The target was a MIP18 family-like domain-containing protein, possibly a single domain of it, and the binder was an antibody Fv. The site consisted mostly of loops, flanked by helices and a strand.

Target sequence: MAEEIQLIDALKQVIDPELMVNIVDLGLVYDIAQEEEGVVQVQMTLTSPACPAGPQIISQAKMALEGVEDVNEAKIELVMSPPWSPERMTDDARDQLGIF

Starting Fv: VH: DVQLQESGPSLVKPSQTLSLTCSVTGDSLTFLYWSWIRKFPGNRLEYMGFVTIIGSTFYNPSLKSRISITRDTSKNQYYLDLNSVTTEDTATYYCANDGMEYWGQGTLVTVSA VL: DIVLTQSPATLSVTPGNSVSLSCRASQSVDIFFHWYQQKSHESPRLLIKYVSQSASGIPSRFSGSGSGTDFTLSINSVETEDFGMYFCQQNDDDTLTFGGGTKLEIK

Computed backbone of the complex, before any changes:
Amino acid sequence: MAEEIQLIDALKQVIDPELMVNIVDLGLVYDIAQEEEGVVQVQMTLTSPACPAGPQIISQAKMALEGVEDVNEAKIELVMSPPWSPERMTDDARDQLGIF
Amino acid sequence: DVQLQESGPSLVKPSQTLSLTCSVTGDSLTFLYWSWIRKFPGNRLEYMGFVTIIGSTFYNPSLKSRISITRDTSKNQYYLDLNSVTTEDTATYYCANDGMEYWGQGTLVTVSA
Amino acid sequence: DIVLTQSPATLSVTPGNSVSLSCRASQSVDIFFHWYQQKSHESPRLLIKYVSQSASGIPSRFSGSGSGTDFTLSINSVETEDFGMYFCQQNDDDTLTFGGGTKLEIK
Repeated sequence: MAEEIQLIDALKQVIDPELMVNIVDLGLVYDIAQEEEGVVQVQMTLTSPACPAGPQIISQAKMALEGVEDVNEAKIELVMSPPWSPERMTDDARDQLGIF
Repeated sequence: DVQLQESGPSLVKPSQTLSLTCSVTGDSLTFLYWSWIRKFPGNRLEYMGFVTIIGSTFYNPSLKSRISITRDTSKNQYYLDLNSVTTEDTATYYCANDGMEYWGQGTLVTVSA
Repeated sequence: DIVLTQSPATLSVTPGNSVSLSCRASQSVDIFFHWYQQKSHESPRLLIKYVSQSASGIPSRFSGSGSGTDFTLSINSVETEDFGMYFCQQNDDDTLTFGGGTKLEIK
């Protein structure tokens, strides 16, 4: 099984192409679970219900996780509950976006 | 509540630039994306593009050479410029935010000589 | 571009009856599929997001279903306020597109 910090670091490589902030700092990653046989399940959301960058972000998250040693497959589940809100962003993301 | 309102000319001559403003008012909501959409006669909707809170843009490829979407965050205003218009650009223009959950009321722009 | 084909173009219904509106995509759009309502003289209004999730403030009589290329908007017990245009929309590719619309009218 991969270490959780390796999975988080992989997801930090995924940048929202329109906001230029990584998806972990945007608060988009809700849960990471590891299953047998190197399968990783990620529950994540988007900043709005019809985010125009959504498909690209989902694809890049899958690819980034599958690049981690001991990960054979990553499955991304898009979840709408709880709704994303700006309060989920880290202080670094808020500073990058000019939000306080 | 969030209110979006489009403003600008209702009549534009062919070959000119169509310029519209979206003004945003409302309580302390933070929005990351601001879109423009238009509805042609005959009820066809076309997504035109967006600008983000940091100023990055995406444009519909069919409009890419003619469109510019910009913002002035100090005024809470977002702008559409569409260059070299023809009568085929006659439509009702809407601004919308964050995946189109909040829409303005729309403004009809007629392109006619 | 992904083409969304809505059917029927017009649907006549007596209030109190239930209806289903269809939208078919030219290729799979996964879950990046949404429904909008536009009543006469109003702006479009998001009804259903991500296939089946109700938007804020939408009556429970509206529901969405489907997967891949075939999607359905269902309206149980149509009310007079429901008449108007209904549009599907996808954002699975770079050229976010809308369907041609279904007009729901009284009969």

All structures were computed, and each mutation's effect was inferred from them rather than measured. Numbering is sequential along each chain; H: and L: mark the heavy and light chains, and target residues have no prefix.

Round 1 paired H:Gly99→Asn in CDR-H3 with L:Asp92→Trp in CDR-L3. The glycine had grazed Ser48, and the aspartate Pro55. With both mutations, the binder was predicted to bind more tightly, and they were kept. H:Asn99 only brushed Thr47 and Pro49, while L:Trp92 packed against Pro55. An indole ring on proline could explain the gain, though neither mutation was tested alone.

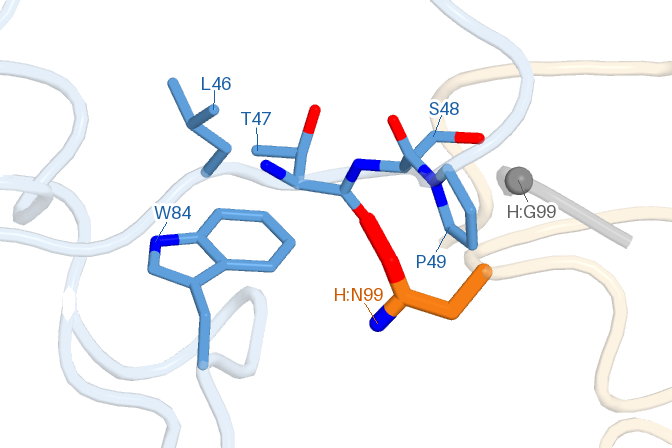
H:Gly99→Asn near Thr47, Ser48 and Pro49, with the old binder laid onto the new pose (old side chain gray, new orange, target blue). Only one of the repeated predictions is pictured each time, with dashes for its possible hydrogen bonds; the text goes by what most predictions agree on, which may be fewer bonds.

Round 2 combined H:Ser56→Thr in CDR-H2, where serine hydrogen-bonded to the Glu18 backbone, with L:Ile31→Glu in CDR-L1, where isoleucine touched Leu78. Predicted binding improved, and both were carried forward. Each new residue kept its predecessor's contact. Elsewhere, H:Tyr33 left Glu18, Leu19 and Cys51 to hydrogen-bond with Ser48, so the benefit may have been indirect.

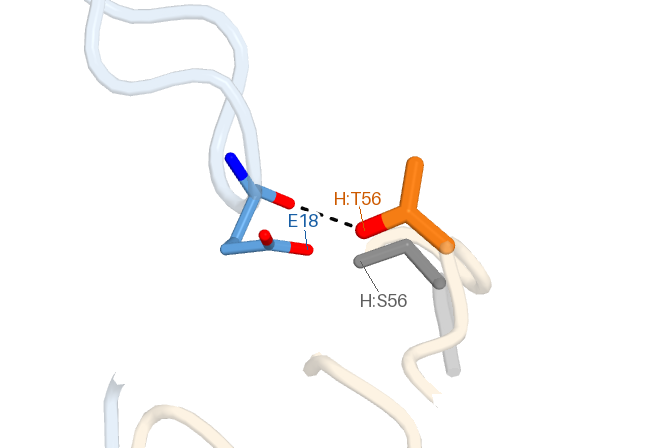
H:Ser56→Thr beside Glu18.

Round 3 made H:Phe50→Tyr in CDR-H2, whose ring lay against Glu18 and Pro52. Incorporating it reduced predicted affinity. The added hydroxyl bonded to Glu18, but H:Tyr33 lost its bond to Ser48, perhaps an unfavorable exchange.

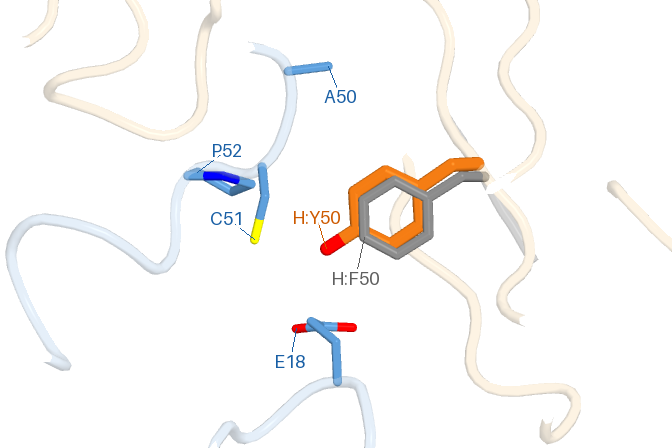
H:Phe50→Tyr with Glu18, Ala50, Cys51 and Pro52.

Round 4 tried H:Ile54→Val and L:Asn91→Tyr. The CDR-H2 isoleucine had covered Leu19, Met20 and Leu97; the CDR-L3 asparagine had hydrogen-bonded to the backbone of Pro49 and Cys51. Relative to the running best, modelled affinity was much lower. Valine reached only Leu19, and tyrosine rested on Pro49 and Ala50 without those bonds. Either loss could have mattered.

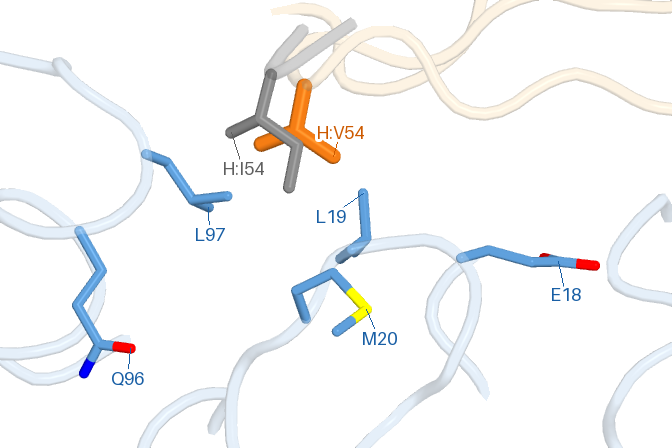
H:Ile54→Val near Leu19, Met20 and Leu97.

Round 5 changed that backbone-bonding asparagine alone, with L:Asn91→Phe. Here predicted binding suffered. The ring merely skimmed Pro49, Cys51, Pro52 and Pro55, suggesting that a small amide fitted this loop better than a bulky group.

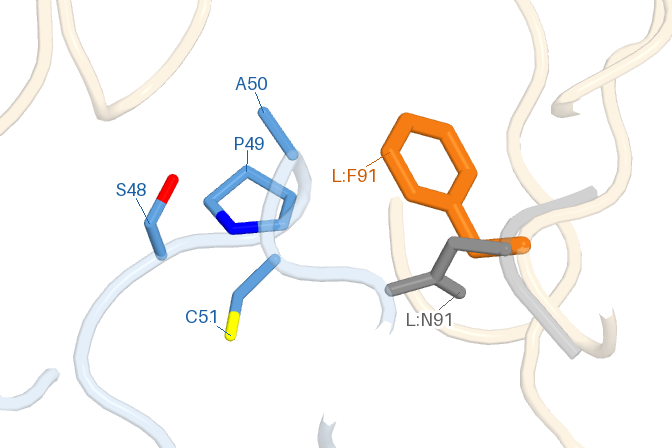
L:Asn91→Phe beside the Ser48–Cys51 stretch.

Round 6 introduced L:Asp93→Leu and L:Leu96→Met in CDR-L3, where the aspartate grazed Pro52 and the leucine packed against it. The variant's computed affinity decreased. L:Leu93 still hardly reached Pro52, and L:Met96 settled on Ala50 instead. The added hydrophobic surface apparently found little to cover, and the H:Tyr33–Ser48 bond was lost.

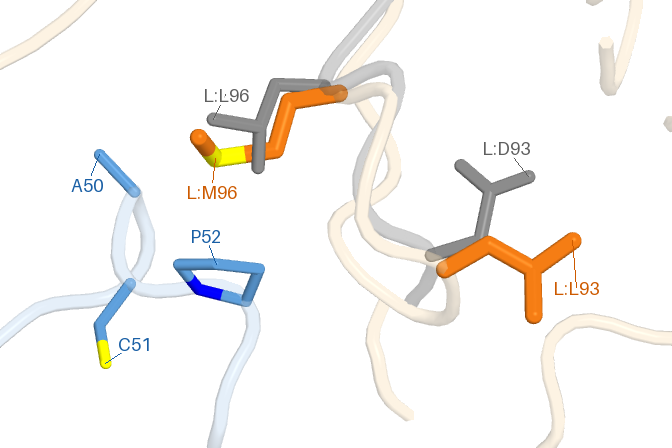
L:Leu96→Met and L:Asp93→Leu near Ala50, Cys51 and Pro52.

Round 7 made L:Asp94→Leu, at another CDR-L3 position in slight contact with Pro52. With this mutation, the binder appeared in the model to bind far less tightly. Leucine packed on Pro52, but H:Phe58 and L:Leu96 lost hold of it and H:Tyr33 lost its Ser48 bond. The newcomer may have displaced better contacts than it supplied.

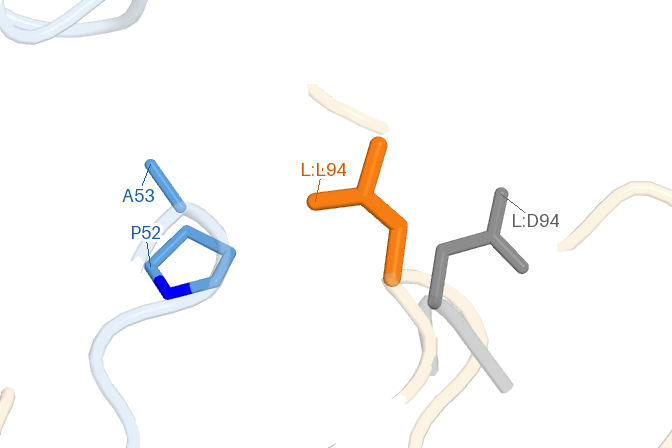
L:Asp94→Leu beside Pro52 and Ala53.

Round 8 joined L:Glu31→Leu, next to Leu78, with L:Leu96→Tyr, next to Pro52. Predicted binding was impaired. L:Leu31 stayed on Leu78, and L:Tyr96 kept Pro52 while bonding to the Ala50 backbone. However, H:Tyr47 and H:Met100 came away from Ala50, possibly crowded out by the ring.

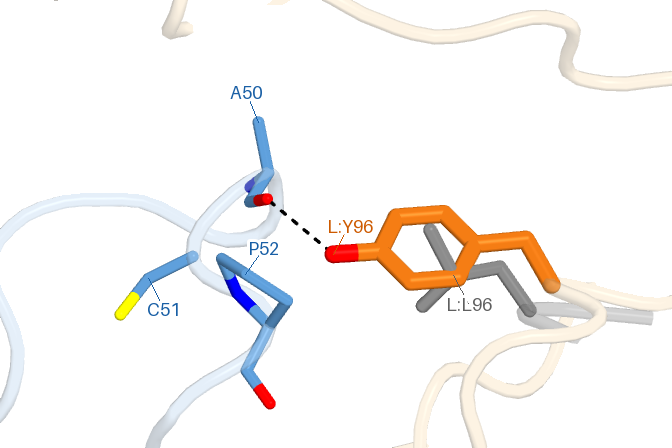
L:Leu96→Tyr with Ala50, Cys51 and Pro52.

Round 9 tested H:Thr52→Gln and H:Thr56→Val in CDR-H2. The first threonine had sat against Glu18 and Leu19, and the second had bonded to the Glu18 backbone. Incorporating the pair sharply reduced predicted affinity. No reliable binding arrangement emerged, so contacts could not explain the result. Valine lacks threonine's hydroxyl, and glutamine may have been too long.

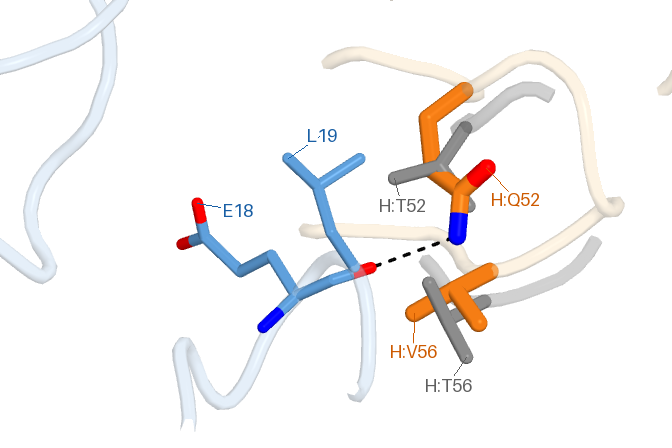
H:Thr52→Gln and H:Thr56→Val near Glu18 and Leu19.

Round 10 took H:Leu32→Lys in CDR-H1 together with H:Phe58→Leu. The original leucine had packed on Leu19 and Trp84, and the phenylalanine on Pro52. Against the running best, expected affinity was greatly lowered. H:Leu58 retained Pro52, but H:Lys32 found no stable partner, plausibly because a charged side chain did not suit that hydrophobic patch.

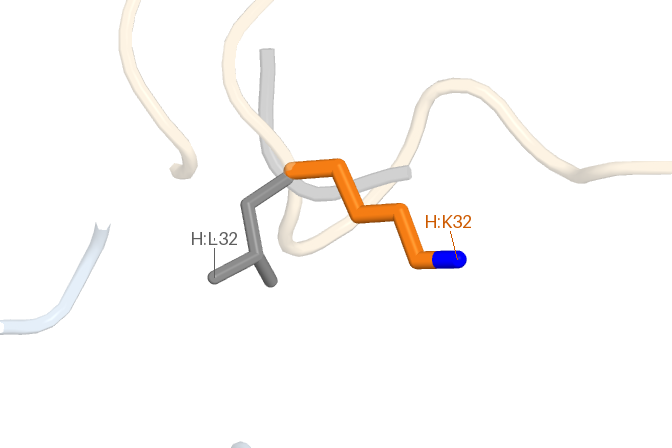
H:Leu32→Lys, with the old binder laid onto the new pose and no target residue close enough to draw.

Round 11 made H:Tyr33→Arg, replacing the CDR-H1 residue that both packed against and hydrogen-bonded to Ser48. Modelled binding suffered badly. The complex could not be placed with confidence. A flexible, charged side chain was probably a poor substitute for the ring and its hydroxyl.

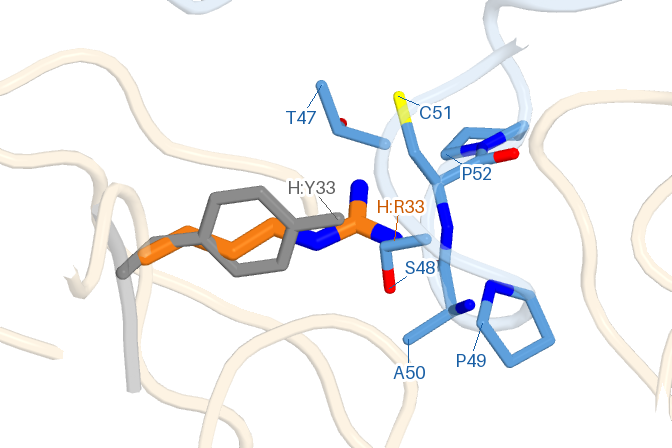
H:Tyr33→Arg, laid onto the earlier design's pose, beside the Thr47–Pro52 loop.

Round 12 combined H:Thr52→Asn, against Glu18 and Leu19, with L:Trp92→Asp, which returned the residue on Pro55 to its starting identity. The variant's predicted affinity fell far below the running best. With no dependable pose, the cause stayed open, although the pair removed both a compact branched side chain and a broad ring.

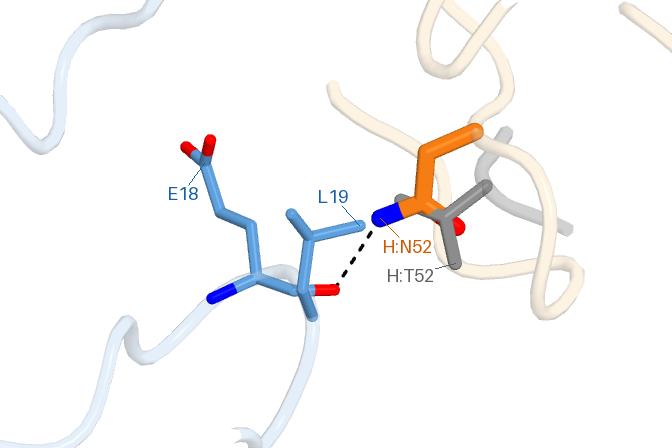
H:Thr52→Asn near Glu18 and Leu19.

Round 13 paired H:Leu32→Gly with H:Thr52→Val. Both old residues had touched Leu19, with the leucine also on Trp84 and the threonine on Glu18. With these mutations, the binder was predicted to bind much less tightly. Glycine made no lasting contact, and valine kept only Leu19. H:Phe31 moved onto Trp84, Met89 and Leu97, but apparently could not compensate.

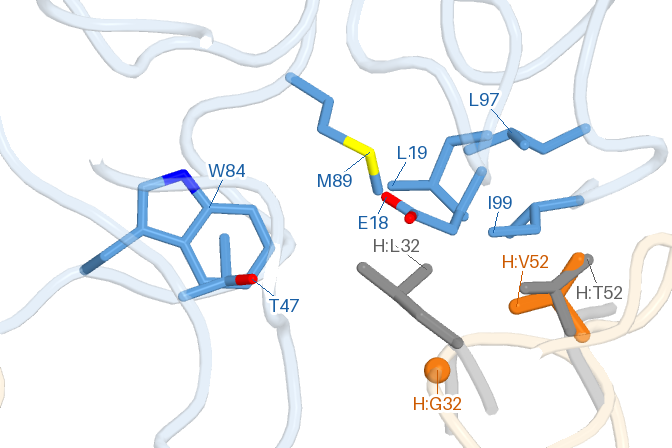
H:Leu32→Gly and H:Thr52→Val near Glu18, Leu19 and Trp84.

Round 14 tried H:Tyr33→Asp, at the Ser48 contact, and H:Ile53→Val, where the CDR-H2 isoleucine spanned Leu97 and Ile99. Computed binding was severely impaired. H:Asp33 lay close to the like-charged Glu18, and H:Val53 no longer reached Ile99. Repulsion may have compounded the loss of the tyrosine and the reduced packing.

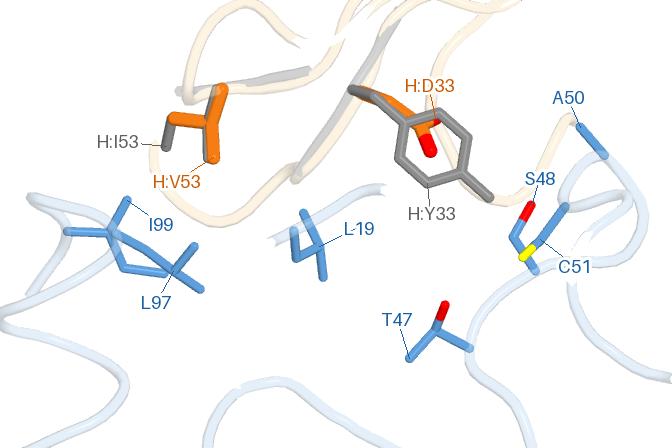
H:Ile53→Val and H:Tyr33→Asp with Ser48, Leu97 and Ile99 among the surrounding target residues.

Round 15 made L:Asn91→His, at the residue bonded to the Pro49 and Cys51 backbone. Incorporating it cut predicted affinity steeply. Histidine kept those bonds and the packing on Pro49, so local contacts did not explain the drop. The H:Tyr33–Ser48 bond and the L:Glu31–Leu78 contact disappeared, hinting that even a polar ring disturbed the wider fit.

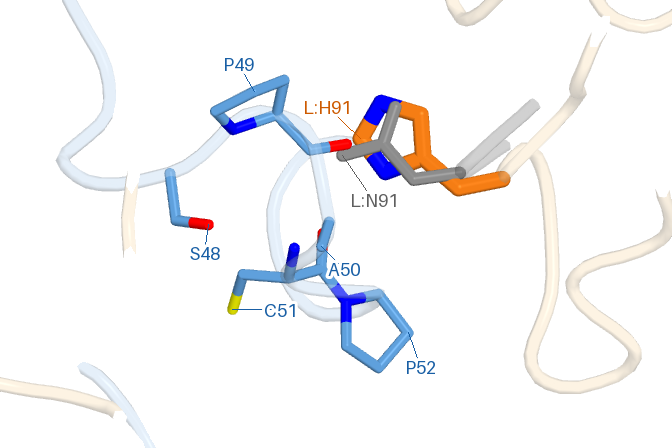
L:Asn91→His beside the Ser48–Pro52 stretch.

Round 16 combined L:Phe32→Arg with L:Asn91→Tyr. The CDR-L1 phenylalanine had lain across Leu46, Gly54, Pro55, Ile58 and Leu78, and the asparagine had held the loop backbone. Relative to the running best, predicted affinity was far lower. Arginine left that nonpolar surface for Met80 and a bond to the Cys51 backbone, while tyrosine packed on Ala50, Cys51 and Pro52 without hydrogen bonds. Both changes plausibly contributed.

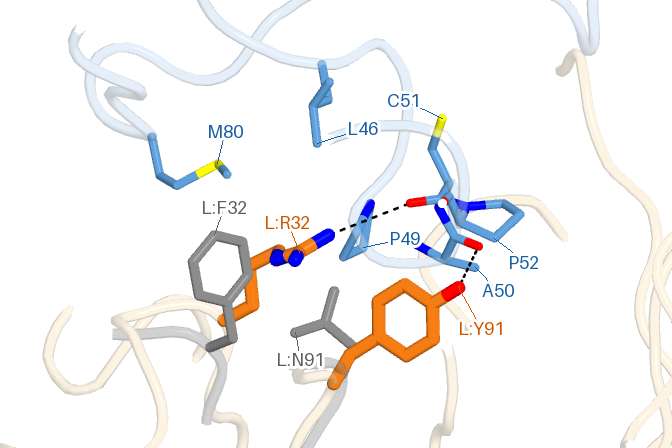
L:Phe32→Arg and L:Asn91→Tyr near Leu46, Pro49–Pro52 and Met80, with the old binder laid onto the new pose.

Round 17 introduced H:Leu32→Phe, on Leu19 and Trp84, and H:Ser35→Glu, where serine grazed Ala50. Predicted binding suffered. Phenylalanine extended the packing to Pro86, Met89, Leu97 and Ile99, but glutamate made no consistent contact, H:Ile53 lost Leu97 and H:Tyr33 left Ser48. Either the larger ring or the new charge could have been responsible.

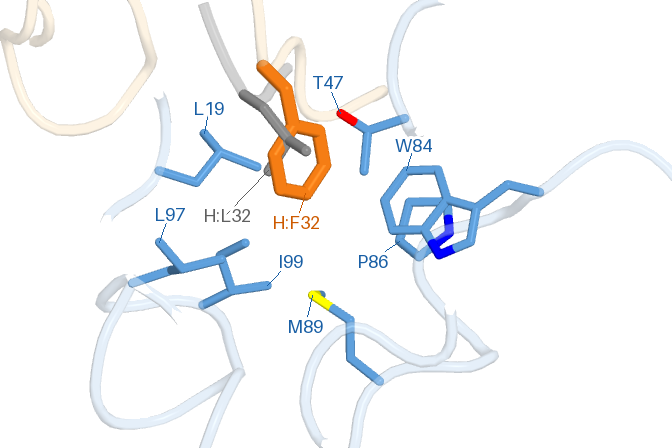
H:Leu32→Phe among Leu19, Trp84, Pro86, Met89, Leu97 and Ile99.

Round 18 made L:Gln53→Phe in CDR-L2, where glutamine rested on Met80. The variant's predicted affinity increased over the running best, and the mutation was kept. Phenylalanine packed on the same methionine, while H:Phe50 shifted from Pro52 to Cys51. An aromatic face probably suited the sulfur-containing, nonpolar side chain better than an amide had.

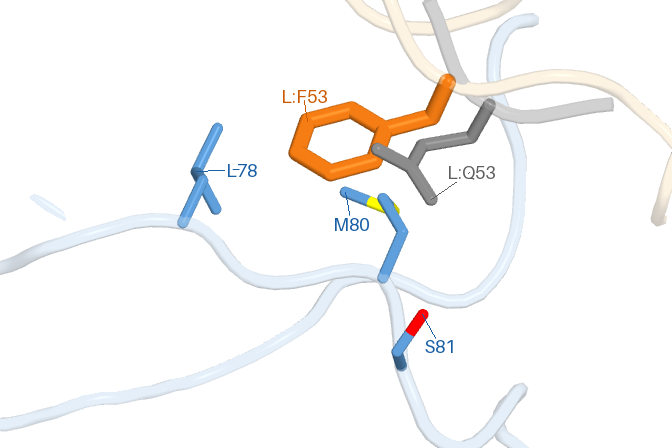
L:Gln53→Phe with Leu78, Met80 and Ser81.

The best design overall carried H:Ser56→Thr, H:Gly99→Asn, L:Ile31→Glu, L:Gln53→Phe and L:Asp92→Trp. It was predicted to bind far better than the start, with a confidently modelled interface.

Final Fv: VH: DVQLQESGPSLVKPSQTLSLTCSVTGDSLTFLYWSWIRKFPGNRLEYMGFVTIIGTTFYNPSLKSRISITRDTSKNQYYLDLNSVTTEDTATYYCANDNMEYWGQGTLVTVSA VL: DIVLTQSPATLSVTPGNSVSLSCRASQSVDEFFHWYQQKSHESPRLLIKYVSFSASGIPSRFSGSGSGTDFTLSINSVETEDFGMYFCQQNWDDTLTFGGGTKLEIK

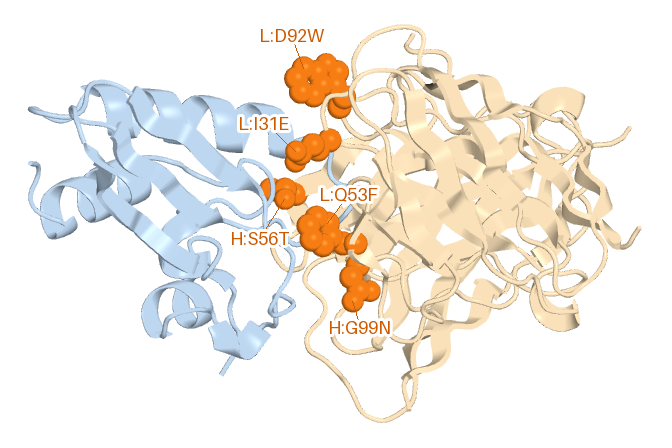
The final complex, with the target pale blue, the binder pale orange and side chains differing from the start as orange spheres.

The predictions favored a precise polar grip on the target's Ser48–Pro52 loop. H:Tyr33 bonded to Ser48, a link missing from every variant with a confident pose that fell short of the running best. The small amide of L:Asn91 held the loop backbone, along with L:His34 and L:Tyr50. Around this center, the models favored aromatic side chains on nonpolar surfaces: L:Phe53 on Met80 and, with less direct evidence, L:Trp92 on Pro55 and L:Phe32 on Pro55 and Ile58. H:Leu32, H:Ile53 and H:Ile54 supplied hydrophobic cover for Leu19, Trp84, Leu97 and Ile99, while the compact H:Thr52 and H:Thr56 met Glu18.

The predictions argued against rings at L:91, charge at H:33, tyrosine at H:50 and leucine at L:94. Paired mutations also cautioned against shortening the heavy chain's hydrophobic side chains, replacing H:Thr52 or putting charge on the nonpolar patches. An extra contact or hydrogen bond was not favored when it came at the expense of the existing hold on the central loop.